# Tuning a minibinder against a Paenibacillus DUF1854 domain-containing protein

Target sequence, possibly one domain of the full protein: MHMIQLSRNFEGILEVEEEGKKYKGVKLIRTFPLTMPNQYISVRSEADEEITMIADLSLLEDESRREAEQELQRYYMIPTIEKIISLKRTGSEWLWVVDTSYGRTTFRMNEMHESLHPLSLVSWILSDIEGRRFIISDIQVLDGNSLKQWRKIN

Starting binder, 81 residues: SKEDEEERVNLLVEMLTIVDRLKAGMKFSLKEKQIQAKELTEFQARFAKAGGDPDYTEAAVGPHRKALEAEVKREEAEAAQ

The predicted pose of the binder on its target:
Amino acid sequence: MHMIQLSRNFEGILEVEEEGKKYKGVKLIRTFPLTMPNQYISVRSEADEEITMIADLSLLEDESRREAEQELQRYYMIPTIEKIISLKRTGSEWLWVVDTSYGRTTFRMNEMHESLHPLSLVSWILSDIEGRRFIISDIQVLDGNSLKQWRKIN
Amino acid sequence: SKEDEEERVNLLVEMLTIVDRLKAGMKFSLKEKQIQAKELTEFQARFAKAGGDPDYTEAAVGPHRKALEAEVKREEAEAAQ
């Protein structure tokens, strides 16, 4: 049970101290960003090697916990696709133009069956070439054009 | 149900995130690997319980989970010496 202390130096750079050893320029990564956002926080060096792991943010002293929370950001806002505007094959890629809960967006997808992840018979998680994710909550309730586009790949 | 739908989304995202990090060659300590291996098994079971397709997750996640489990077993044996 190591006491982990987080602080920022004069330049605003995050530092971690554990058992008297201080590490500068660390970053924090949520291991389970959605189901356990405050547990198993990986503390990593500039070389992207794990220095230590925070089992639970609630175990940190108040100042350290606030610094950890400030450093951690909500990265997992996964847009829901409300309409598929167009779905076109370009070489080995598929170009998606969609309307989402956060506006219209375009993304590219390589291998369809590796990038379409079924949640159920009617719902899916999509991954684009850049690692962004999108949700189709229920393909059956999308408009007629969306279904026409979807049938190109299903 | 709506709770089952949210459960499936969260669990599939968790599993895919772990797999993506493993595929990218991200380095993990033995402790991190132990936690990830344990949670992948539980995520698959919970996903199926929430109505998700277990054959799909076994195909997409299974090989990576098994590789991770083998790494953990090997490293635990090395640490015990």
């Amino acid at each position: 049970m190591h006491m982990i202390q987080l602080s920022r130096n004069f330049e605003g750079i995050l530092e971690v101290e554990e058992e008297g050893k201080k590490y500068k320029g660390v970053k924090l990564i949520r291991t389970f960003p959605l189901t356990m956002p405050n547990q198993y926080i990986s503390v990593r060096s500039e070389a992207d090697e794990e220095i230590t792991m925070i089992a639970d943010l609630s175990l940190l002293e108040d100042e350290s916990r606030r610094e950890a929370e400030q450093e951690l950001q909500r990265y997992y806002m996964i847009p829901t696709i409300e309409k598929i505007i167009s779905l076109k094959r370009t070489g080995s890629e598929w170009l998606w133009v969609v309307d989402t809960s956060y506006g219209r967006t375009t993304f590219r997808m390589n291998e369809m069956h590796e990038s379409l992840h079924p949640l159920s018979l009617v719902s899916w998680i999509l991954s684009d070439i850049e690692g962004r994710r999108f949700i189709i909550s229920d393909i059956q309730v999308l408009d007629g054009n969306s279904l026409k586009q979807w049938r190109k790949i299903n | 149900s709506k709770e089952d739908e949210e459960e499936r989304v969260n669990l599939l995202v968790e599993m895919l995130t772990i797999v993506d990090r493993l595929k990218a060659g991200m380095k993990f300590s033995l402790k991190e690997k132990q936690i990830q291996a344990k949670e992948l098994t539980e995520f698959q079971a919970r996903f199926a319980k929430a109505g998700g397709d277990p054959d799909y997750t076994e195909a997409a996640v299974g090989p990576h989970r098994k590789a991770l489990e083998a790494e953990v077993k090997r490293e635990e044996a090395e640490a015990a010496q």

The site joined two regions of the target. In one, His117, Pro118, Leu119, Ile125 and Ile135 offered a largely nonpolar surface to the binder's first helix and to its Phe47 and Tyr56. In the other, a target loop running from Arg30 to Met36 met the binder's first and second helices. Target Arg133 and Arg44 formed salt bridges with binder Asp20 and Glu32, respectively.

All structures and binding effects here were computed and would need experimental confirmation.

## 1. Leu12Asn

With Leu12Asn, recognition of the target was predicted to deteriorate. Leu12, on binder helix 1, had nestled against target His117, Leu119 and Ile125. The mutant could not be placed reliably, but a small polar amide was probably a poor partner for that greasy patch. The starting design remained the running best.

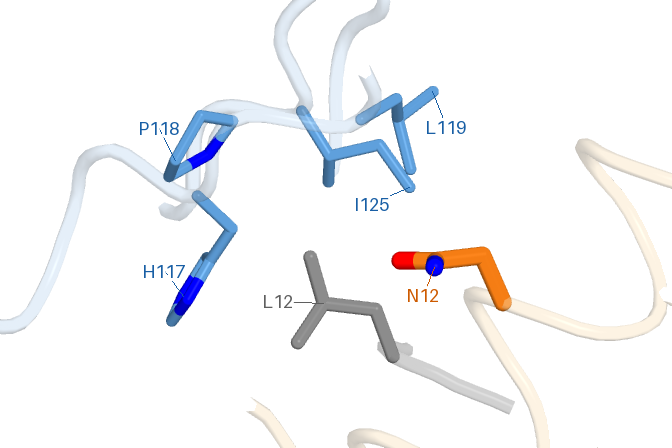
Leu12Asn near target His117, Pro118, Leu119 and Ile125, with the old side chain gray, the new one orange and target residues blue. The close-ups each come from a single predicted structure, whose polar contacts are dashed; the text goes by what most predictions agree on, which may be fewer bonds.

## 2. Asn10Gln + Tyr56Asp

The Asn10Gln + Tyr56Asp mutant was expected to bind about as well as the start. On helix 1, position 10 traded target Leu34 for Tyr76. On helix 3, Asp56 still touched target Pro118 but lacked the tyrosine's hydrogen bond and packing with His117. New contacts, including binder Ile18 with target Pro33, may have offset that loss. Neither mutation was kept.

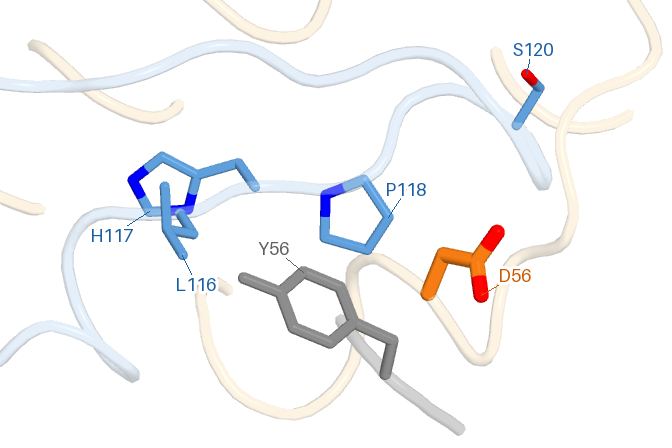
Tyr56Asp beside target Leu116, His117, Pro118 and Ser120.

## 3. Glu32Lys

Glu32Lys was predicted to be a large improvement. This helix 2 position gave up its salt bridge with target Arg44 and instead lay against target Phe32 and Tyr40, whose rings plausibly suited lysine's long hydrocarbon stem. Binder Val13 and Thr17 also gained contact with target Tyr75, and binder Glu14 with target Tyr76. This mutant became the running best.

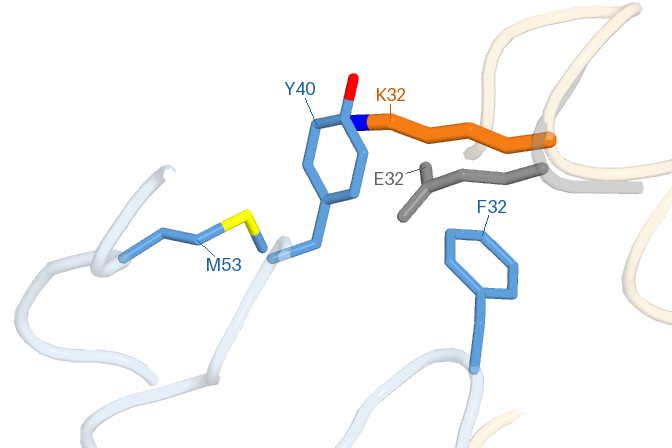
Glu32Lys near target Phe32, Tyr40 and Met53, with the old binder overlaid on the new pose.

## 4. Glu39Lys

As a variant of the running best, Glu39Lys was modelled as a much weaker binder. Glu39, on helix 2, had hydrogen-bonded to the backbone of target Leu34 and Thr35 and to the Thr35 side chain. Lysine retained only a contact with target Phe32, and the binder shifted. This pose seemed to need a hydrogen-bond acceptor at the loop, a role lysine cannot fill, and Glu39 stayed.

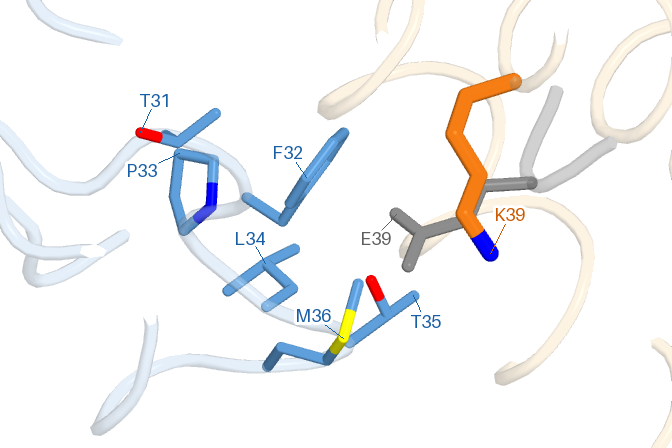
Glu39Lys beside the target loop from Thr31 to Met36.

## 5. Leu16Tyr

The predicted outcome for Leu16Tyr was a large loss of affinity. Both side chains reached from helix 1 to target His117, but with tyrosine the binder moved, breaking hydrogen bonds from its Arg8 to the target's Leu119 backbone and from its Glu14 to target Tyr76. The ring was probably too bulky here, and leucine was retained.

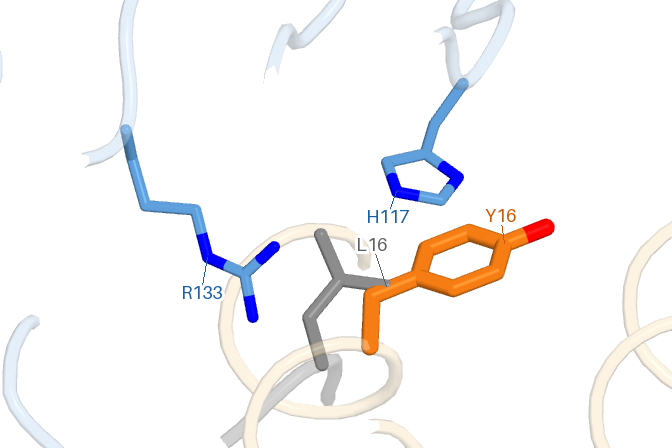
Leu16Tyr with target His117 and Arg133.

## 6. Tyr56Trp

The binder was changed by Tyr56Trp, and a severe impairment of computed binding followed. Tryptophan still rested on target His117 and Pro118, but the hydrogen bond to His117 vanished and the pose changed. An aromatic ring alone was apparently insufficient, suggesting that tyrosine's hydroxyl or its smaller size mattered. The mutation was dropped.

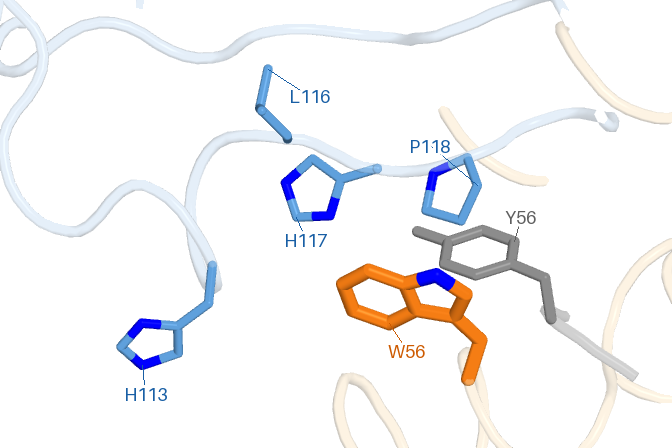
Tyr56Trp near target His113, Leu116, His117 and Pro118.

## 7. Tyr56Asp

With Tyr56Asp alone, recognition was predicted to deteriorate sharply. The short carboxylate touched target Pro118 but lost His117, and binder Arg21 lost its links to target Thr31 and Glu50. Tyr56 stayed. The same mutation had been tolerated in mutant 2, but that design carried Gln10 and lacked Lys32, so the contrast could not be assigned to either difference.

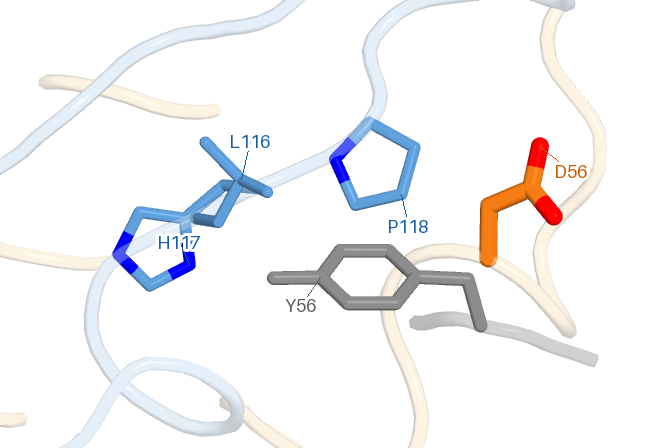
Tyr56Asp with target Leu116, His117 and Pro118.

## 8. Leu12Tyr

The Leu12Tyr mutation was expected to leave the binder about as able to bind as before. Tyrosine covered the same target residues as leucine, His117, Leu119 and Ile125, while contacts elsewhere were both gained and lost. Set beside mutant 1, this suggested that position 12 needed nonpolar surface more than an exact shape. The running best was unchanged.

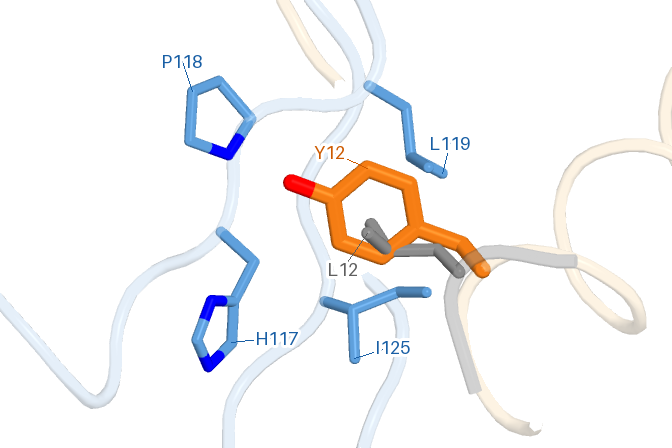
Leu12Tyr beside target His117, Pro118, Leu119 and Ile125.

## 9. Phe28Trp

Phe28Trp was a predicted setback. Phe28, in the loop between the binder's first two helices, had leaned on target Thr31, whereas tryptophan found no lasting partner. Binder Arg21 also let go of target Thr31 and Glu50. The larger ring may have fitted this corner poorly, and it was not kept.

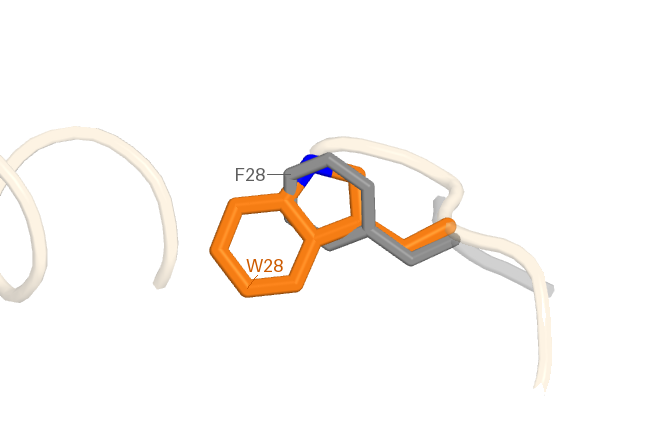
Phe28Trp, with the old binder overlaid on the new pose and no target residue near enough to draw.

## 10. Leu12Lys + Glu39Leu

Relative to the running best, Leu12Lys + Glu39Leu was computed to be a far weaker binder. No dependable pose emerged, so only the old contacts offered clues. Lys12 would bring a charge to the patch around target Leu119 and Ile125, and Leu39 could not replace glutamate's hydrogen bonds to target Leu34 and Thr35. Either or both could have been responsible, and neither was kept.

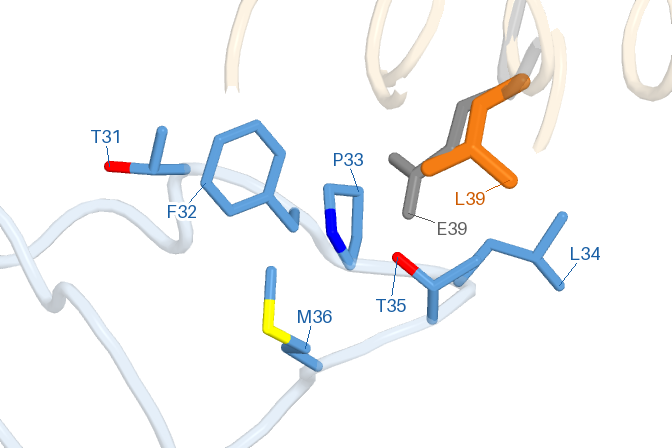
Glu39Leu near target Thr31 to Met36, with the mutant overlaid on the earlier design's pose.

## 11. Ile35Asn

For Ile35Asn, the prediction was a loss of affinity. Ile35, on helix 2, had sat against target Phe32, Thr35 and Met36. Asparagine held none of these, the binder shifted, and its Leu12 parted from target His117. A polar side chain seemed ill suited to this mostly hydrophobic face of the loop, and isoleucine stayed.

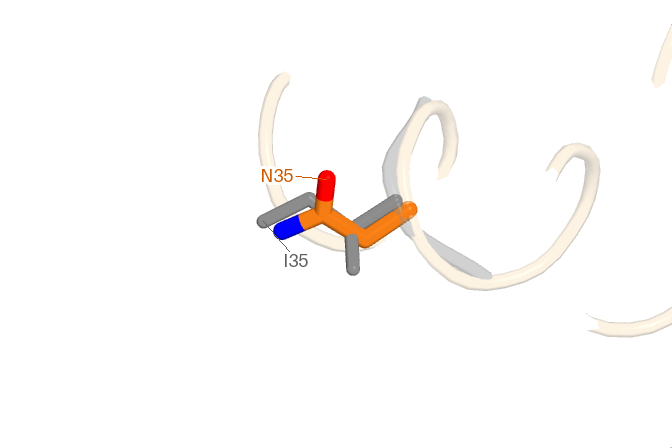
Ile35Asn, with the old binder superimposed on the new pose and no target residue within drawing range.

## 12. Ile35Ser

Changing the binder by Ile35Ser greatly impaired modelled binding. Serine likewise made no persistent contact, and as the pose moved, binder Val9 lost target Ile135 and binder Glu14 lost its hydrogen bond to target Tyr76. Both polar replacements thus pointed to a need for hydrophobic bulk at position 35. The running best still carried only Glu32Lys.

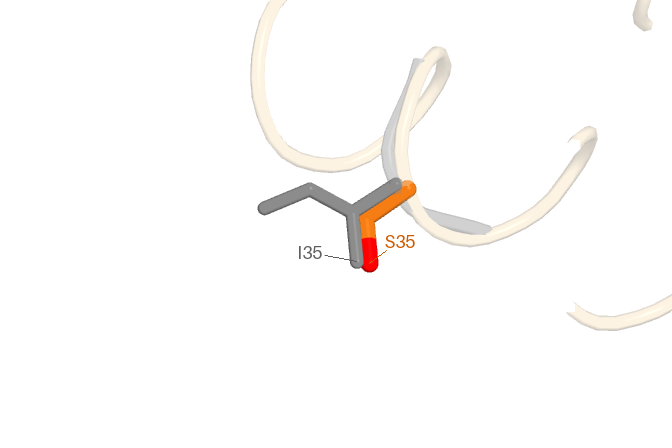
Ile35Ser, with the old binder laid over the new pose and no target residue close enough to show.

## 13. Glu14Asp + Ile18Ala

With Glu14Asp + Ile18Ala, both on helix 1, recognition was predicted to improve greatly. Glu14 had contacted target Pro33 and Tyr76. In a shifted pose, Asp14 tucked against target Phe32, Leu34 and Thr35, hydrogen-bonding to the backbone of the latter two and to the Thr35 hydroxyl, as binder Glu39 had done before. Binder Asn10, Leu11 and Val13 also met this loop, while contacts with target Tyr75 were lost.

Position 18 had no stable target contact before or after. The shorter acid may have drawn helix 1 toward the loop, but neither mutation was tested alone, so the credit belonged to the pair. Both entered the running best.

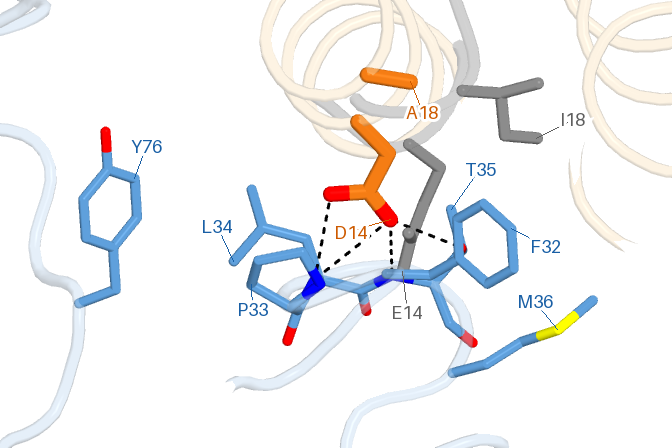
Glu14Asp + Ile18Ala with target Phe32 to Met36 and Tyr76.

## 14. Asn10Glu

The Asn10Glu mutant was expected to be less able to bind. Position 10 left target Leu34 for Tyr76, and the binder slid, its Val13 and Asp14 picking up target Tyr75 and Tyr76 as several loop contacts disappeared. This resembled a partial return to the previous pose, perhaps because a second acid near Asp14 was unfavorable. Asn10 was retained.

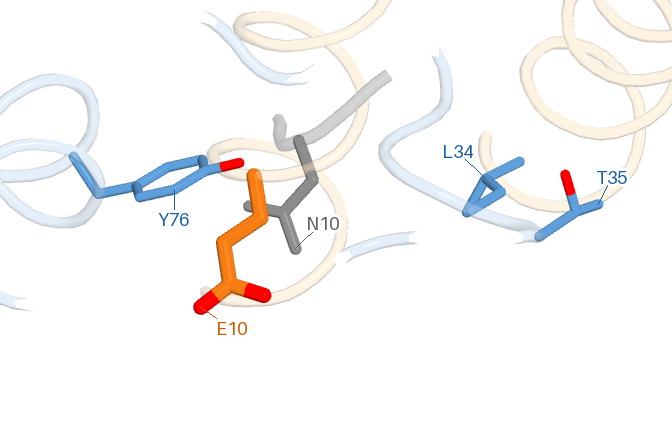
Asn10Glu near target Leu34, Thr35 and Tyr76.

## 15. Phe43Asp

Phe43Asp was computed to be a major setback. Phe43, on helix 2, had covered target Phe32, Thr35 and Met36, and aspartate engaged none of them. Binder Leu11, Val13 and Asp14 also lost contacts with the loop, suggesting that the ring helped seat it against both helices. Phenylalanine stayed.

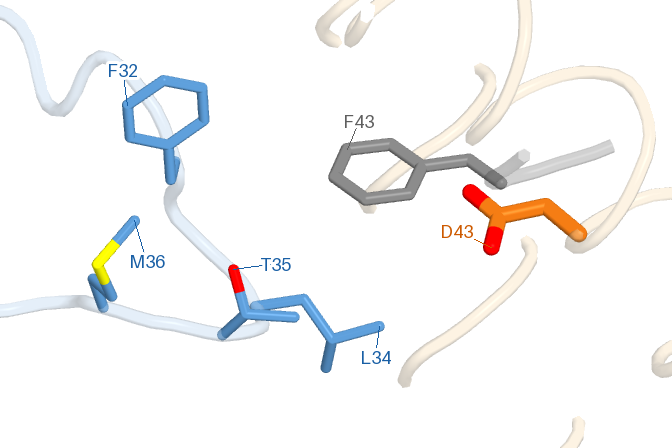
Phe43Asp with target Phe32, Leu34, Thr35 and Met36.

## 16. Glu39Lys

As a variant of the current running best, Glu39Lys was predicted to be a stronger binder. Glutamate and lysine both touched target Phe32 and Met36, so the contacts did not explain the gain. They did suggest why the penalty of mutant 4 had gone: binder Asp14 now supplied the hydrogen bonds to the loop, leaving position 39 free to change. The mutation was carried forward.

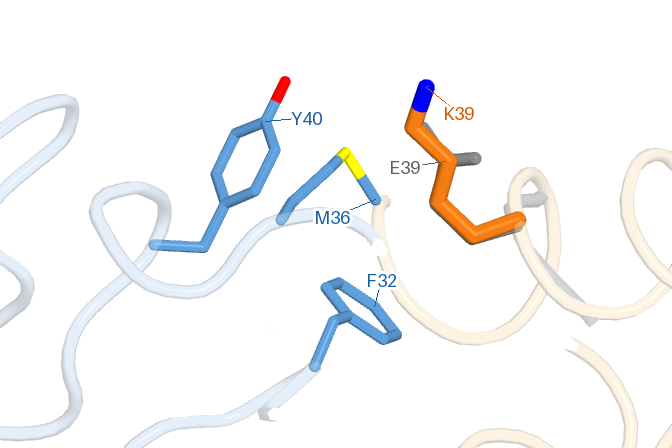
Glu39Lys beside target Phe32, Met36 and Tyr40.

## 17. Asn10Tyr + Asp20Trp

The predicted outcome for Asn10Tyr + Asp20Trp, both on helix 1, was a steep loss of affinity. Tyr10 kept target Leu34 and added Thr35, but Trp20 forfeited the salt bridge to target Arg133 and found no regular partner. The missing charge pair was a plausible cause, although the two mutations were not separated. Neither was kept.

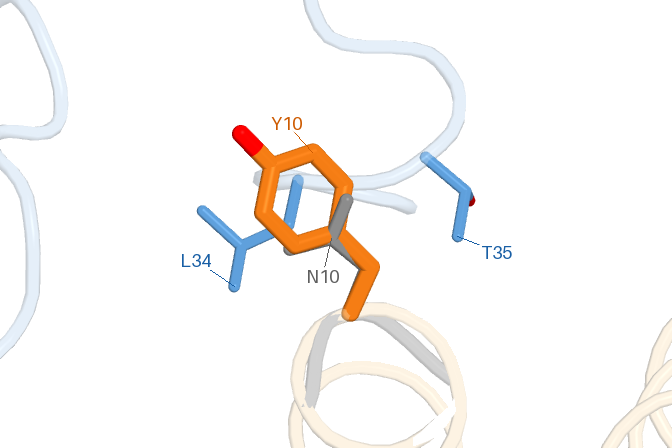
Asn10Tyr with target Leu34 and Thr35.

## The best design

Mutant 16 was the best overall. It carried Glu14Asp + Ile18Ala + Glu32Lys + Glu39Lys and was predicted to bind far better than the start, with a confidently modelled interface.

Final sequence: SKEDEEERVNLLVDMLTAVDRLKAGMKFSLKKKQIQAKKLTEFQARFAKAGGDPDYTEAAVGPHRKALEAEVKREEAEAAQ

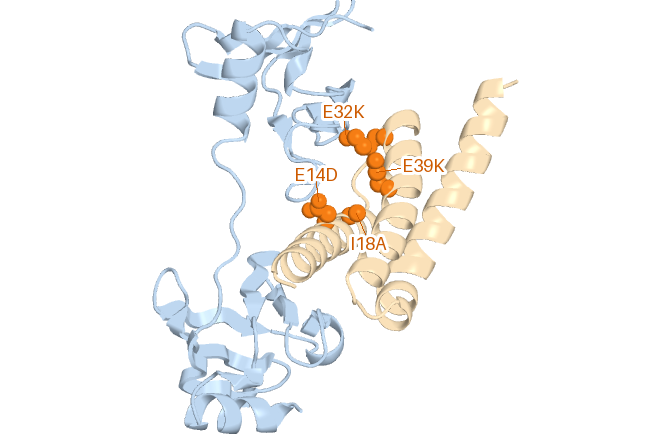
The final complex, with the target pale blue, the binder pale orange and side chains that differ from the start as orange spheres.

## What this target wants from a binder

Around target His117 and Leu119, the predictions favored a sizeable, mostly nonpolar side chain at binder position 12, either leucine or tyrosine. They preferred leucine to tyrosine at 16, and at 56 they favored tyrosine, which both packed and hydrogen-bonded with target His117. An acid at binder position 20, paired with target Arg133, also appeared worth keeping.

At the target's Phe32 to Met36 loop, the favored designs offered a carboxylate to the backbone of Leu34 and Thr35, best supplied by binder Asp14 in the company of Ala18, with Asn10 nearby. Binder Ile35 and Phe43 provided hydrophobic cover. Lysine was favored at binder position 32, where it finally lay against target Tyr40 and Met53 and formed a salt bridge with target Glu50. At position 39, lysine helped only after Asp14 had taken over the loop's hydrogen bonds.

The predictions argued against small polar or charged side chains at binder positions 12, 35 and 43, bulkier rings at 16, 28 and 56, glutamate at 10, and removing the acid that holds the target loop before another is in place.